# Substitutions in a nanobody against a cupin domain-containing protein

Target, a cupin domain-containing protein from Pseudomonadota: MDRLSIAGALGTLTDSGESYKRLLEKADFDVGMYKPGEIDDQTPHIRDEIYIVASGTGTFFCAGERQEFGPGDVFYVAAGVEHRFETFSNDFATWVVFLGART

Starting nanobody, numbered sequentially along the chain: QVQLQESGGGLVQAGGSLRLSCAASGSLSSKYIMGWYRQAPGKEREQVAGILDPERAFYADSVKGRFTISRDNDTVYLQMNSLKPEDTAVYYCAAYDEDEVFLISDIDYWGQGTQVTVSS

A model of the two together, with the target as the first chain:
Amino acid sequence: MDRLSIAGALGTLTDSGESYKRLLEKADFDVGMYKPGEIDDQTPHIRDEIYIVASGTGTFFCAGERQEFGPGDVFYVAAGVEHRFETFSNDFATWVVFLGART
Amino acid sequence: QVQLQESGGGLVQAGGSLRLSCAASGSLSSKYIMGWYRQAPGKEREQVAGILDPERAFYADSVKGRFTISRDNDTVYLQMNSLKPEDTAVYYCAAYDEDEVFLISDIDYWGQGTQVTVSS
């Protein structure tokens, strides 16, 4: 059984000192946890992705539109689309699922 | 060790065009994304455009329709048309492996930057 938990994932980020870590990897997708610092400074991505909000609240910008979010909310972002978490609470963290094989 | 070198910056009037080039001084894996970032004085460095191959190019919303990125092996180009004063910045070439890099702060290779100044 492949199982990830929010507490386990956040613990892994804390232990590594990283803001993002891939935690489960399969041939055609992977799952990680992302907890940005003061700003969301991620690179643009060439794979489609899904965010699933693990904790916190904020505003998500994608393709010229903005949406407030809370825990459990799901966002789909197509490959190459400009997006960012523009504002977020200190406890914001999100699952990141990248879809498709890695390059 | 790979080094990136930009060229093609300069001074241009609003509405004008420039073409930036960036060449790698070594072989990059074909899975490396090459791209352009820019930084205006007092602002954060921001993504402008990136490309893996001709079918997978992406752009910041602020430059869509005006800028075109292209790539020939380890050389990347940025055609900048309909330039505006807001495009004034130092433009940096970057290269990174998407499988290994999630944050801008973790990008493997940066050029030294080339100044683009758009006068009104």

All structures and outcomes here come from prediction, and no affinity has been measured.

## Round 1: Leu52Asn and Ser105Arg

Leu52Asn in CDR2 and Ser105Arg in CDR3 give a large predicted loss against the starting design, our reference. Both original residues only graze the target. Asn52 loses a faint contact with target Thr103, while Arg105 gains a hydrogen bond to target Ser19 and a salt bridge to target Asp41. These contacts do not explain the loss, and the pair is dropped.

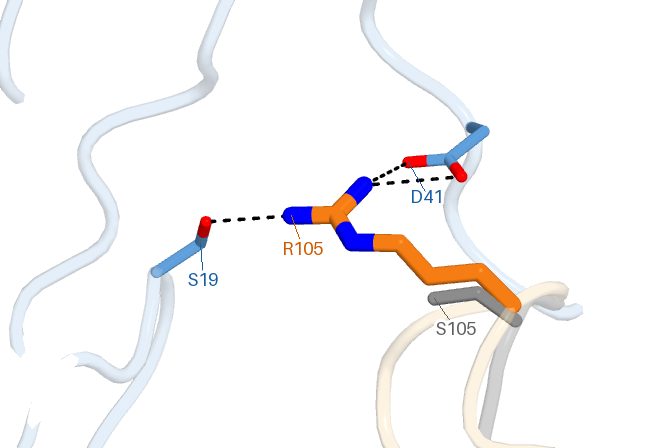
Ser105Arg near target Ser19 and Asp41, with the old side chain in gray, the new one in orange and target residues in blue. Here and below, any dashes link polar atoms that lie close in one sampled model; the text goes by what most predictions agree on, which may be fewer bonds.

## Round 2: Asp99Asn and Glu100Asp

With Asp99Asn and Glu100Asp in CDR3, predicted affinity is essentially unchanged. Asn99 replaces the salt bridge to target Arg102 with a hydrogen bond and keeps its bonds to target Arg22 and Thr103. Position 100 still only brushes target Arg102. The charge at 99 therefore seems dispensable. The reference stays.

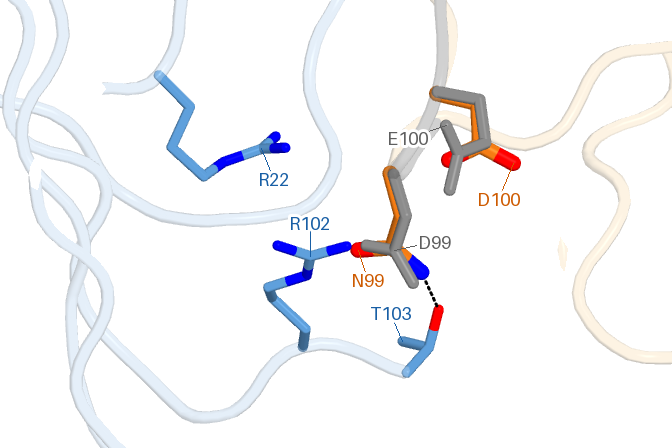
Asp99Asn and Glu100Asp beside target Arg22, Arg102 and Thr103.

## Round 3: Phe58Ile, Tyr96Thr and Phe102Met

Phe58Ile, Tyr96Thr and Phe102Met make the modelled interaction much weaker, leaving no reliable pose. In the reference, Phe58 of CDR2 rests on target Pro44, Ile46 and Gly80, and Tyr96 of CDR3 lies against target Thr43 and hydrogen-bonds to the Pro44 backbone. The binder's Phe102, also in CDR3, nestles among target Tyr20, Tyr34, Gln42, His45 and Phe98. Removing three rings probably costs considerable packing, though their shares cannot be separated. None of the substitutions is kept.

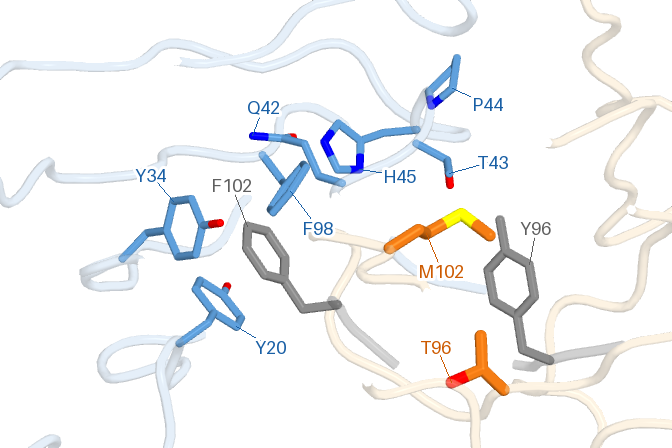
Phe102Met and Tyr96Thr with target Tyr20, Tyr34, Thr43, Pro44, His45 and Phe98.

## Round 4: Leu52Arg and Tyr96His

For Leu52Arg with Tyr96His, predicted affinity decreases sharply. Arg52 gains a hydrogen bond to the backbone of target Arg102, but the shorter His96 hardly reaches target Thr43 and lacks tyrosine's bond to target Pro44. Binder Glu98 and Asp99 also lose contacts, so the adjoining part of CDR3 may sit less snugly. The pair is discarded.

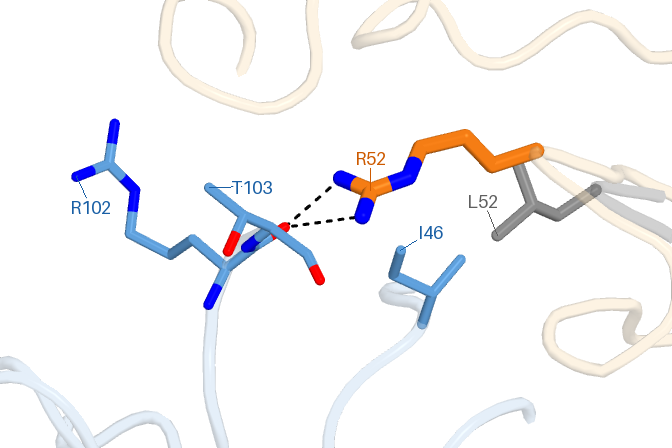
Leu52Arg near target Ile46, Arg102 and Thr103.

## Round 5: Asp99Asn and Phe102Tyr

Asp99Asn and Phe102Tyr leave the modelled interaction about as strong as before. Asn99 again hydrogen-bonds to target Arg102. Tyr102 retains all of phenylalanine's packing partners and its backbone bonds to target Thr43, and adds a hydrogen bond to target Gln42. The pocket appears to accept a hydroxyl on the ring, with no evident benefit, and the reference stands.

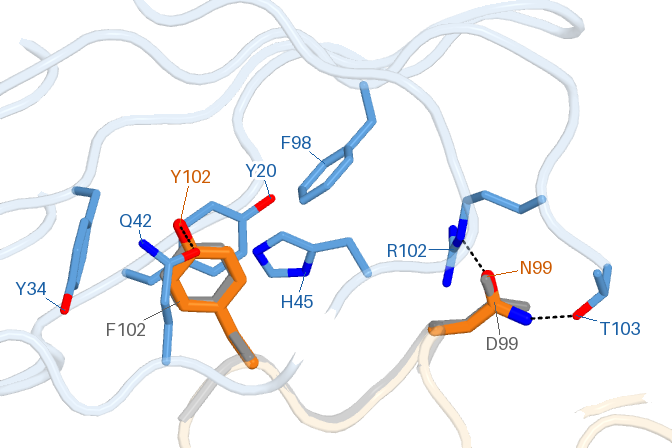
Phe102Tyr and Asp99Asn with target Tyr20, Tyr34, Gln42, His45, Phe98 and Arg102.

## Round 6: Tyr96Leu, Ile104Val and Ser105Ala

Three CDR3 substitutions, Tyr96Leu, Ile104Val and Ser105Ala, bring a predicted loss. Val104 preserves isoleucine's backbone bond to target Asp41 and its packing on target Asp41 and Thr43, and Ala105 stays peripheral. Leu96 still meets target Thr43 but has no hydroxyl to offer target Pro44, and binder Glu98 loses its hold on target His45 and Ile46. Position 96 is thus the likeliest cause, though it is not tested alone. All three are set aside.

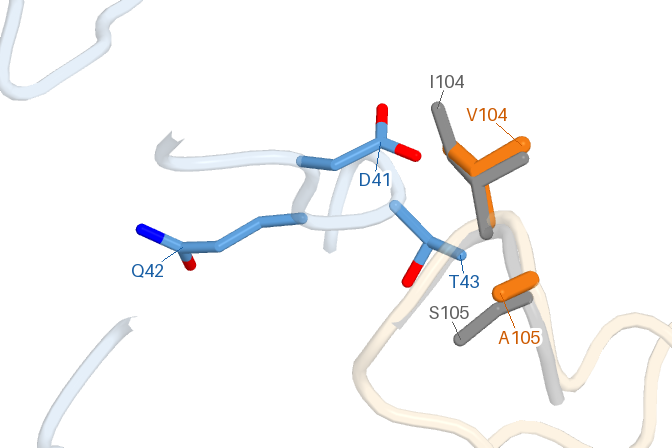
Ile104Val and Ser105Ala beside target Asp41, Gln42 and Thr43.

## Round 7: Phe102Asp and Ile104Arg

Under Phe102Asp and Ile104Arg, the modelled interaction gets far weaker and no dependable pose emerges. Asp102 would put a charge in the largely aromatic pocket, where shedding its water is likely to be costly. Arg104 would replace a compact hydrophobic contact against target Asp41 and Thr43 with a long, charged chain. Neither is retained.

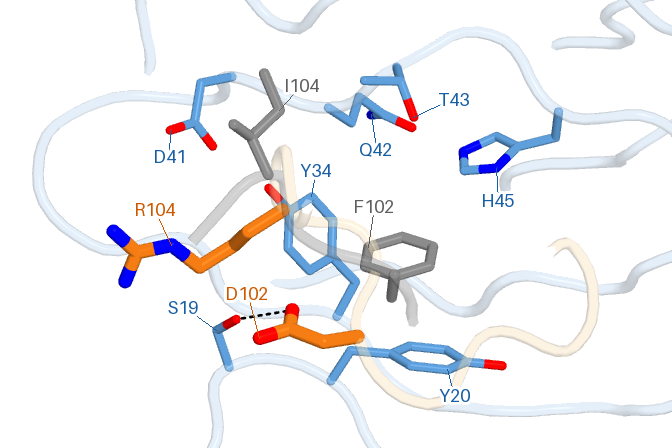
Phe102Asp and Ile104Arg with target Tyr20, Tyr34, Asp41, Thr43 and His45.

## Round 8: Phe58Leu, Leu103Phe and Ile104Gln

A large predicted loss follows Phe58Leu, Leu103Phe and Ile104Gln, and the binder cannot be placed with confidence. Position 58 gives up its flat ring over target Pro44, and 104 becomes polar. Phenylalanine also adds bulk where Leu103 fits against target Tyr34 and Asp41. Any of these could be responsible, and the reference is unchanged.

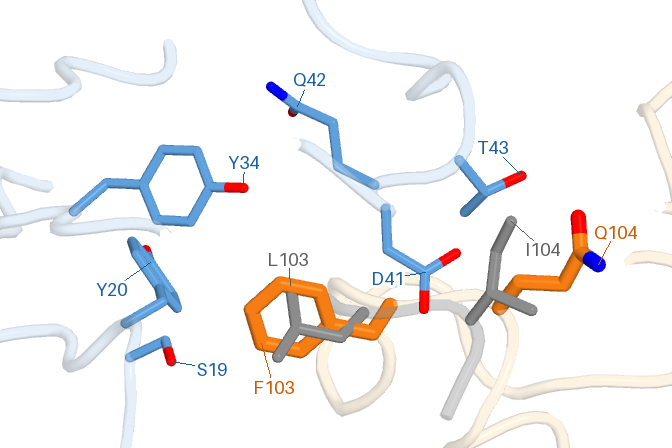
Leu103Phe and Ile104Gln near target Tyr34, Asp41, Gln42 and Thr43.

## Round 9: Phe58Arg, Tyr59Ser and Ile104His

Predicted affinity decreases steeply with Phe58Arg, Tyr59Ser and Ile104His, again without a trustworthy pose. Tyr59 of CDR2 has no consistent target contact, though it may support the binder's own structure. The more direct suspects are a charge on the nonpolar patch around target Pro44 and Ile46 and a polar ring beside target Thr43. The set is dropped.

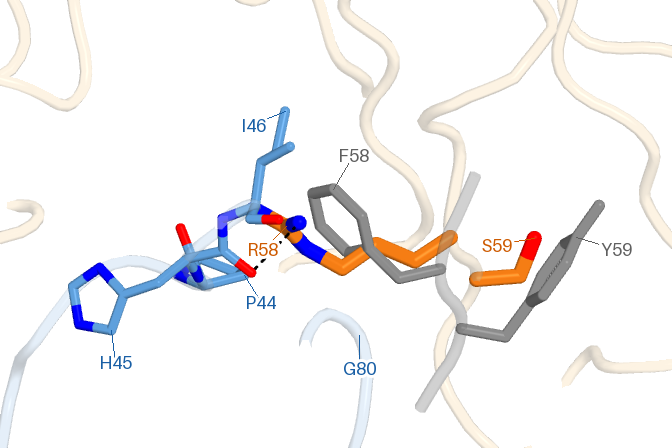
Phe58Arg and Tyr59Ser near target Pro44, His45, Ile46 and Gly80.

## Round 10: Leu103Lys and Ser105Asn

Leu103Lys and Ser105Asn greatly weaken the modelled interaction, and no convincing pose remains. Lysine might seem a natural partner for target Asp41, but it also brings a long, charged chain to leucine's place against target Tyr34. Since Ser105 contributes little contact, a poor fit at 103 is a plausible reading. Neither substitution is carried forward.

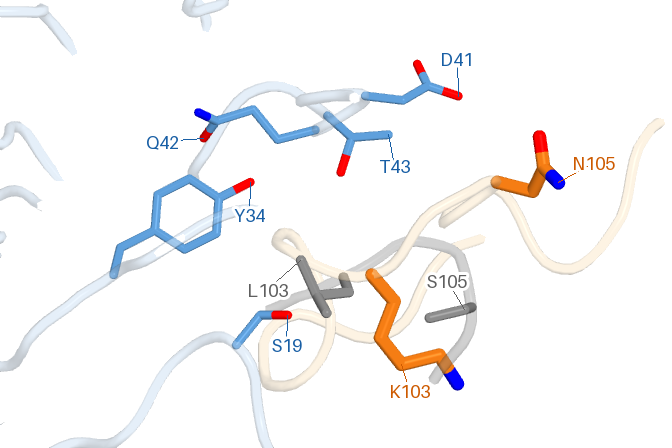
Leu103Lys and Ser105Asn near target Tyr34, Asp41 and Gln42.

## Round 11: Phe58His and Leu103Tyr

The combination of Phe58His and Leu103Tyr produces a large predicted loss, with the binder's placement uncertain. Histidine keeps a ring at 58, but a smaller and more polar one for covering target Pro44 and Ile46. Tyr103, like phenylalanine in round 8, may crowd target Tyr34 and Asp41. Both rounds also alter 58, so the effects remain entangled. The reference holds.

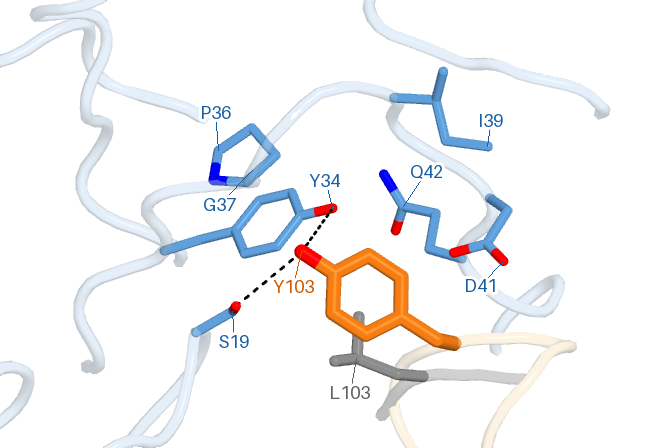
Leu103Tyr near target Tyr34, Pro36, Asp41 and Gln42.

## Round 12: Asp99Ser, Glu100Asp and Phe102Pro

With Asp99Ser, Glu100Asp and Phe102Pro, predicted affinity decreases greatly. Pro102 keeps a backbone bond to target Thr43 and touches target His45, but no longer reaches target Tyr20, Tyr34 or Phe98. Ser99 makes no lasting contact, and binder Tyr96 and Glu98 lose their bonds to the target backbone. A new salt bridge from Asp100 to target Arg22 apparently cannot offset the underfilled pocket and these losses. All three are discarded.

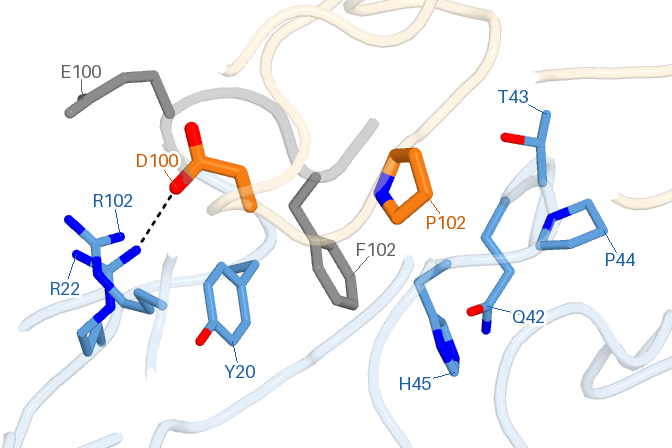
Phe102Pro and Glu100Asp with target Tyr20, Arg22, Thr43, His45 and Arg102.

## Round 13: Glu98Trp, Leu103Ser and Asp106Glu

Glu98Trp, Leu103Ser and Asp106Glu, all in CDR3, make the modelled interaction stronger. Glu98 lay against target His45 and Ile46 and hydrogen-bonded to the latter's backbone. Trp98 gives up that bond but spreads across target Ile46, Arg47 and Arg102, a setting that suits an indole, which can pack on both aliphatic and arginine side chains.

The small Ser103 leaves target Tyr34 and sits against target Asp41 and Gln42, while position 106 stays out of contact. Elsewhere, binder Tyr37, Asp99 and Ser105 gain polar contacts, and a few hydrogen bonds disappear, including that from Tyr96 to target Pro44. Tryptophan is an appealing explanation, but its effect is not isolated. All three substitutions enter the new reference.

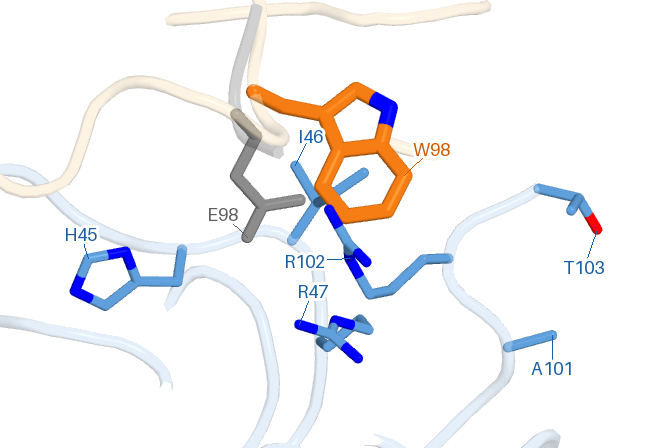
Glu98Trp with target His45, Ile46, Arg47 and Arg102.

## Round 14: Phe102Trp, Ser103Pro and Ile104Trp

Against the new reference, Phe102Trp, Ser103Pro and Ile104Trp give a large predicted loss and no credible pose. Tryptophan may be too big for the pocket lined by target Tyr20, Tyr34 and Phe98. Proline and a second tryptophan could also distort the stretch whose backbone pairs with target Thr43 and Asp41. None is kept.

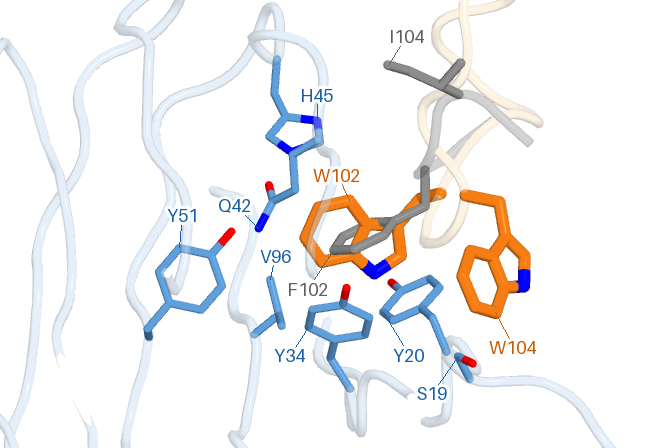
Phe102Trp and Ile104Trp near target Tyr20, Tyr34, Gln42 and His45.

## Round 15: Leu52Phe, Phe102Ile and Ile104Phe

The modelled interaction gets much weaker with Leu52Phe, Phe102Ile and Ile104Phe, and the pose shifts. Ile102 loses steady contact, and Phe104 takes over the pocket, meeting target Tyr20, Tyr34, Gln42, His45, Val96 and Phe98. Phe52 reaches target Thr103. However, the backbone bonds from 102 and 104 are gone, and binder Gln47 and Phe58 leave target Pro44. The pocket seems to favor a ring, but filling it from another position appears to disrupt the surrounding fit. The reference stays.

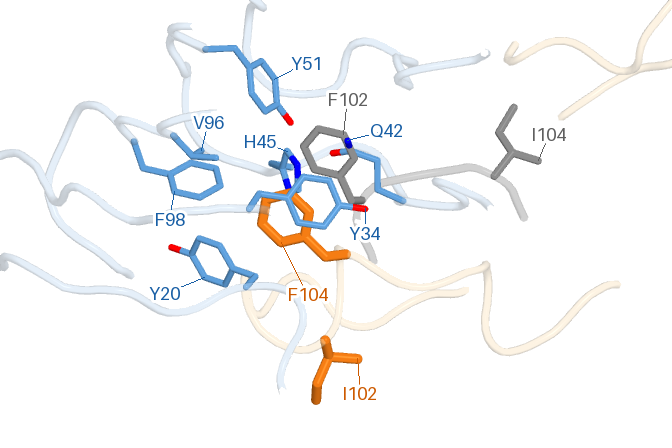
Ile104Phe and Phe102Ile with target Tyr20, Tyr34, His45 and Phe98, the old binder being overlaid on the new pose.

## Round 16: Ile33Gly and Trp98Glu

Ile33Gly in CDR1 and Trp98Glu sharply decrease predicted affinity, leaving the pose unresolved. Both remove hydrophobic side chains that rest on target Ile46, which probably leaves it poorly covered. Glutamate at 98 supports a pose in the starting design, so the reversion alone may not account for so large a loss. The pair is dropped.

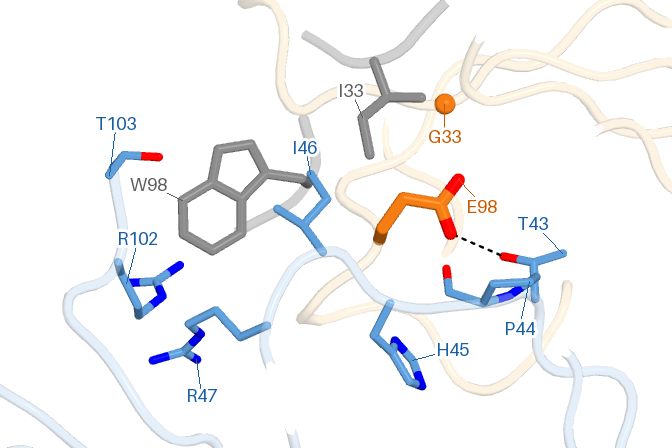
Trp98Glu and Ile33Gly near target Ile46, Arg47 and Arg102.

## Round 17: Tyr96Asp and Asp99Pro

For Tyr96Asp and Asp99Pro, the result is a large predicted loss with no reliable placement. Aspartate substitutes a short, charged group for the ring against target Thr43. Proline cannot form Asp99's salt bridges to target Arg22 and Arg102, and it restricts the backbone. Given the earlier tolerance of Asn99, that restriction or the missing ring may matter more than the lost charge. The reference is retained.

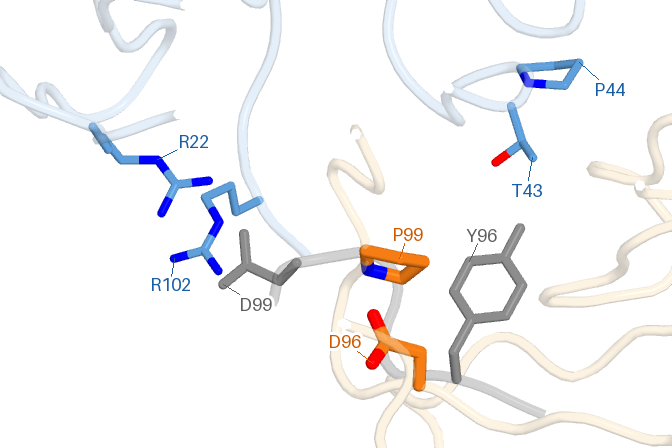
Asp99Pro and Tyr96Asp near target Arg22, Thr43, Pro44 and Arg102.

## Round 18: Trp98Ile and Phe102Leu

Trp98Ile and Phe102Leu weaken the modelled interaction greatly. Ile98 keeps target Ile46 but reaches neither target Arg47 nor Arg102. Leu102 retains the backbone pairing and most pocket partners, losing target Gln42. Nearby, a salt bridge to target Arg22 passes from binder Asp99 to Glu100. Hydrophobicity alone seems insufficient to replace the two broad rings, and neither substitution is kept.

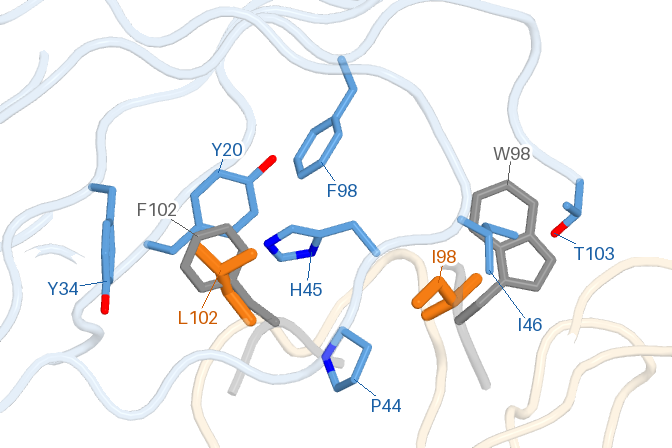
Phe102Leu and Trp98Ile with target Tyr20, Tyr34, His45, Ile46 and Phe98.

## Round 19: Asp99Thr and Ser105Thr

With Asp99Thr and Ser105Thr, predicted affinity increases. Thr99 gives up both salt bridges and the backbone bond to target Arg22, but still lies against target Arg102 and now bonds to it through the backbone. Thr105 loses serine's hydrogen bond to target Asp41. Meanwhile, binder Glu100 forms a salt bridge with target Arg102, Trp98 extends to target Thr103, and Ile104 packs against target Asp41 again. The branched threonines may help seat the loop, although the contacts do not clearly explain the gain. Both are carried forward.

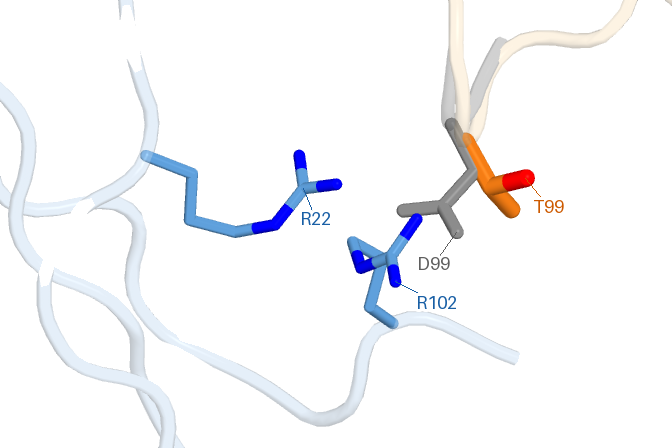
Asp99Thr beside target Arg22 and Arg102.

## What the predictions favor

The best design carries Glu98Trp, Asp99Thr, Leu103Ser, Ser105Thr and Asp106Glu. Its interface is confidently modelled, and its predicted affinity is far above that of the starting design.

Its sequence: QVQLQESGGGLVQAGGSLRLSCAASGSLSSKYIMGWYRQAPGKEREQVAGILDPERAFYADSVKGRFTISRDNDTVYLQMNSLKPEDTAVYYCAAYDWTEVFSITEIDYWGQGTQVTVSS

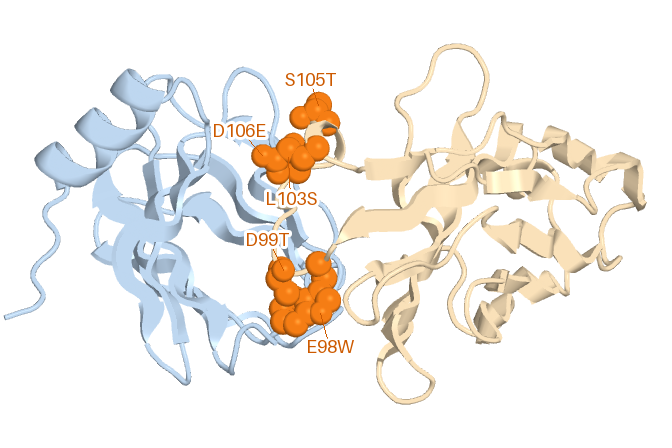
The whole final complex, with the target in pale blue, the binder in pale orange and side chains that differ from the start as orange spheres.

The predictions favor an interface built on aromatic side chains. Binder position 102 suits phenylalanine, or tyrosine, in the pocket formed by target Tyr20, Tyr34, Gln42, His45 and Phe98. Trp98 covers target Ile46, Arg47, Arg102 and Thr103, and Phe58 covers target Pro44, Ile46 and Gly80. Tyr96 is also worth keeping, since every design that replaces it has lower predicted affinity, even though it is not among the final design's main contacts.

Around these rings, the models favor backbone pairing of binder 102 and 104 with target Thr43 and Asp41, a small residue at 103 and a compact hydrophobic one at 104. Position 99 can be neutral and polar, with Glu100 supplying the salt bridge to target Arg102. Binder Gln47, Asp61 and Ile107 complete the interface against target Pro44, Glu82 and Thr43, respectively.

The predictions disfavor losing the aromatic rings, putting charge at 58 or 102, adding bulk at 103 or 104, and introducing proline at 99, 102 or 103. Because substitutions always come in combination, these preferences are inferences. Taken together, they suggest that packing and backbone fit matter more to this target than extra salt bridges or hydrogen bonds at the edge.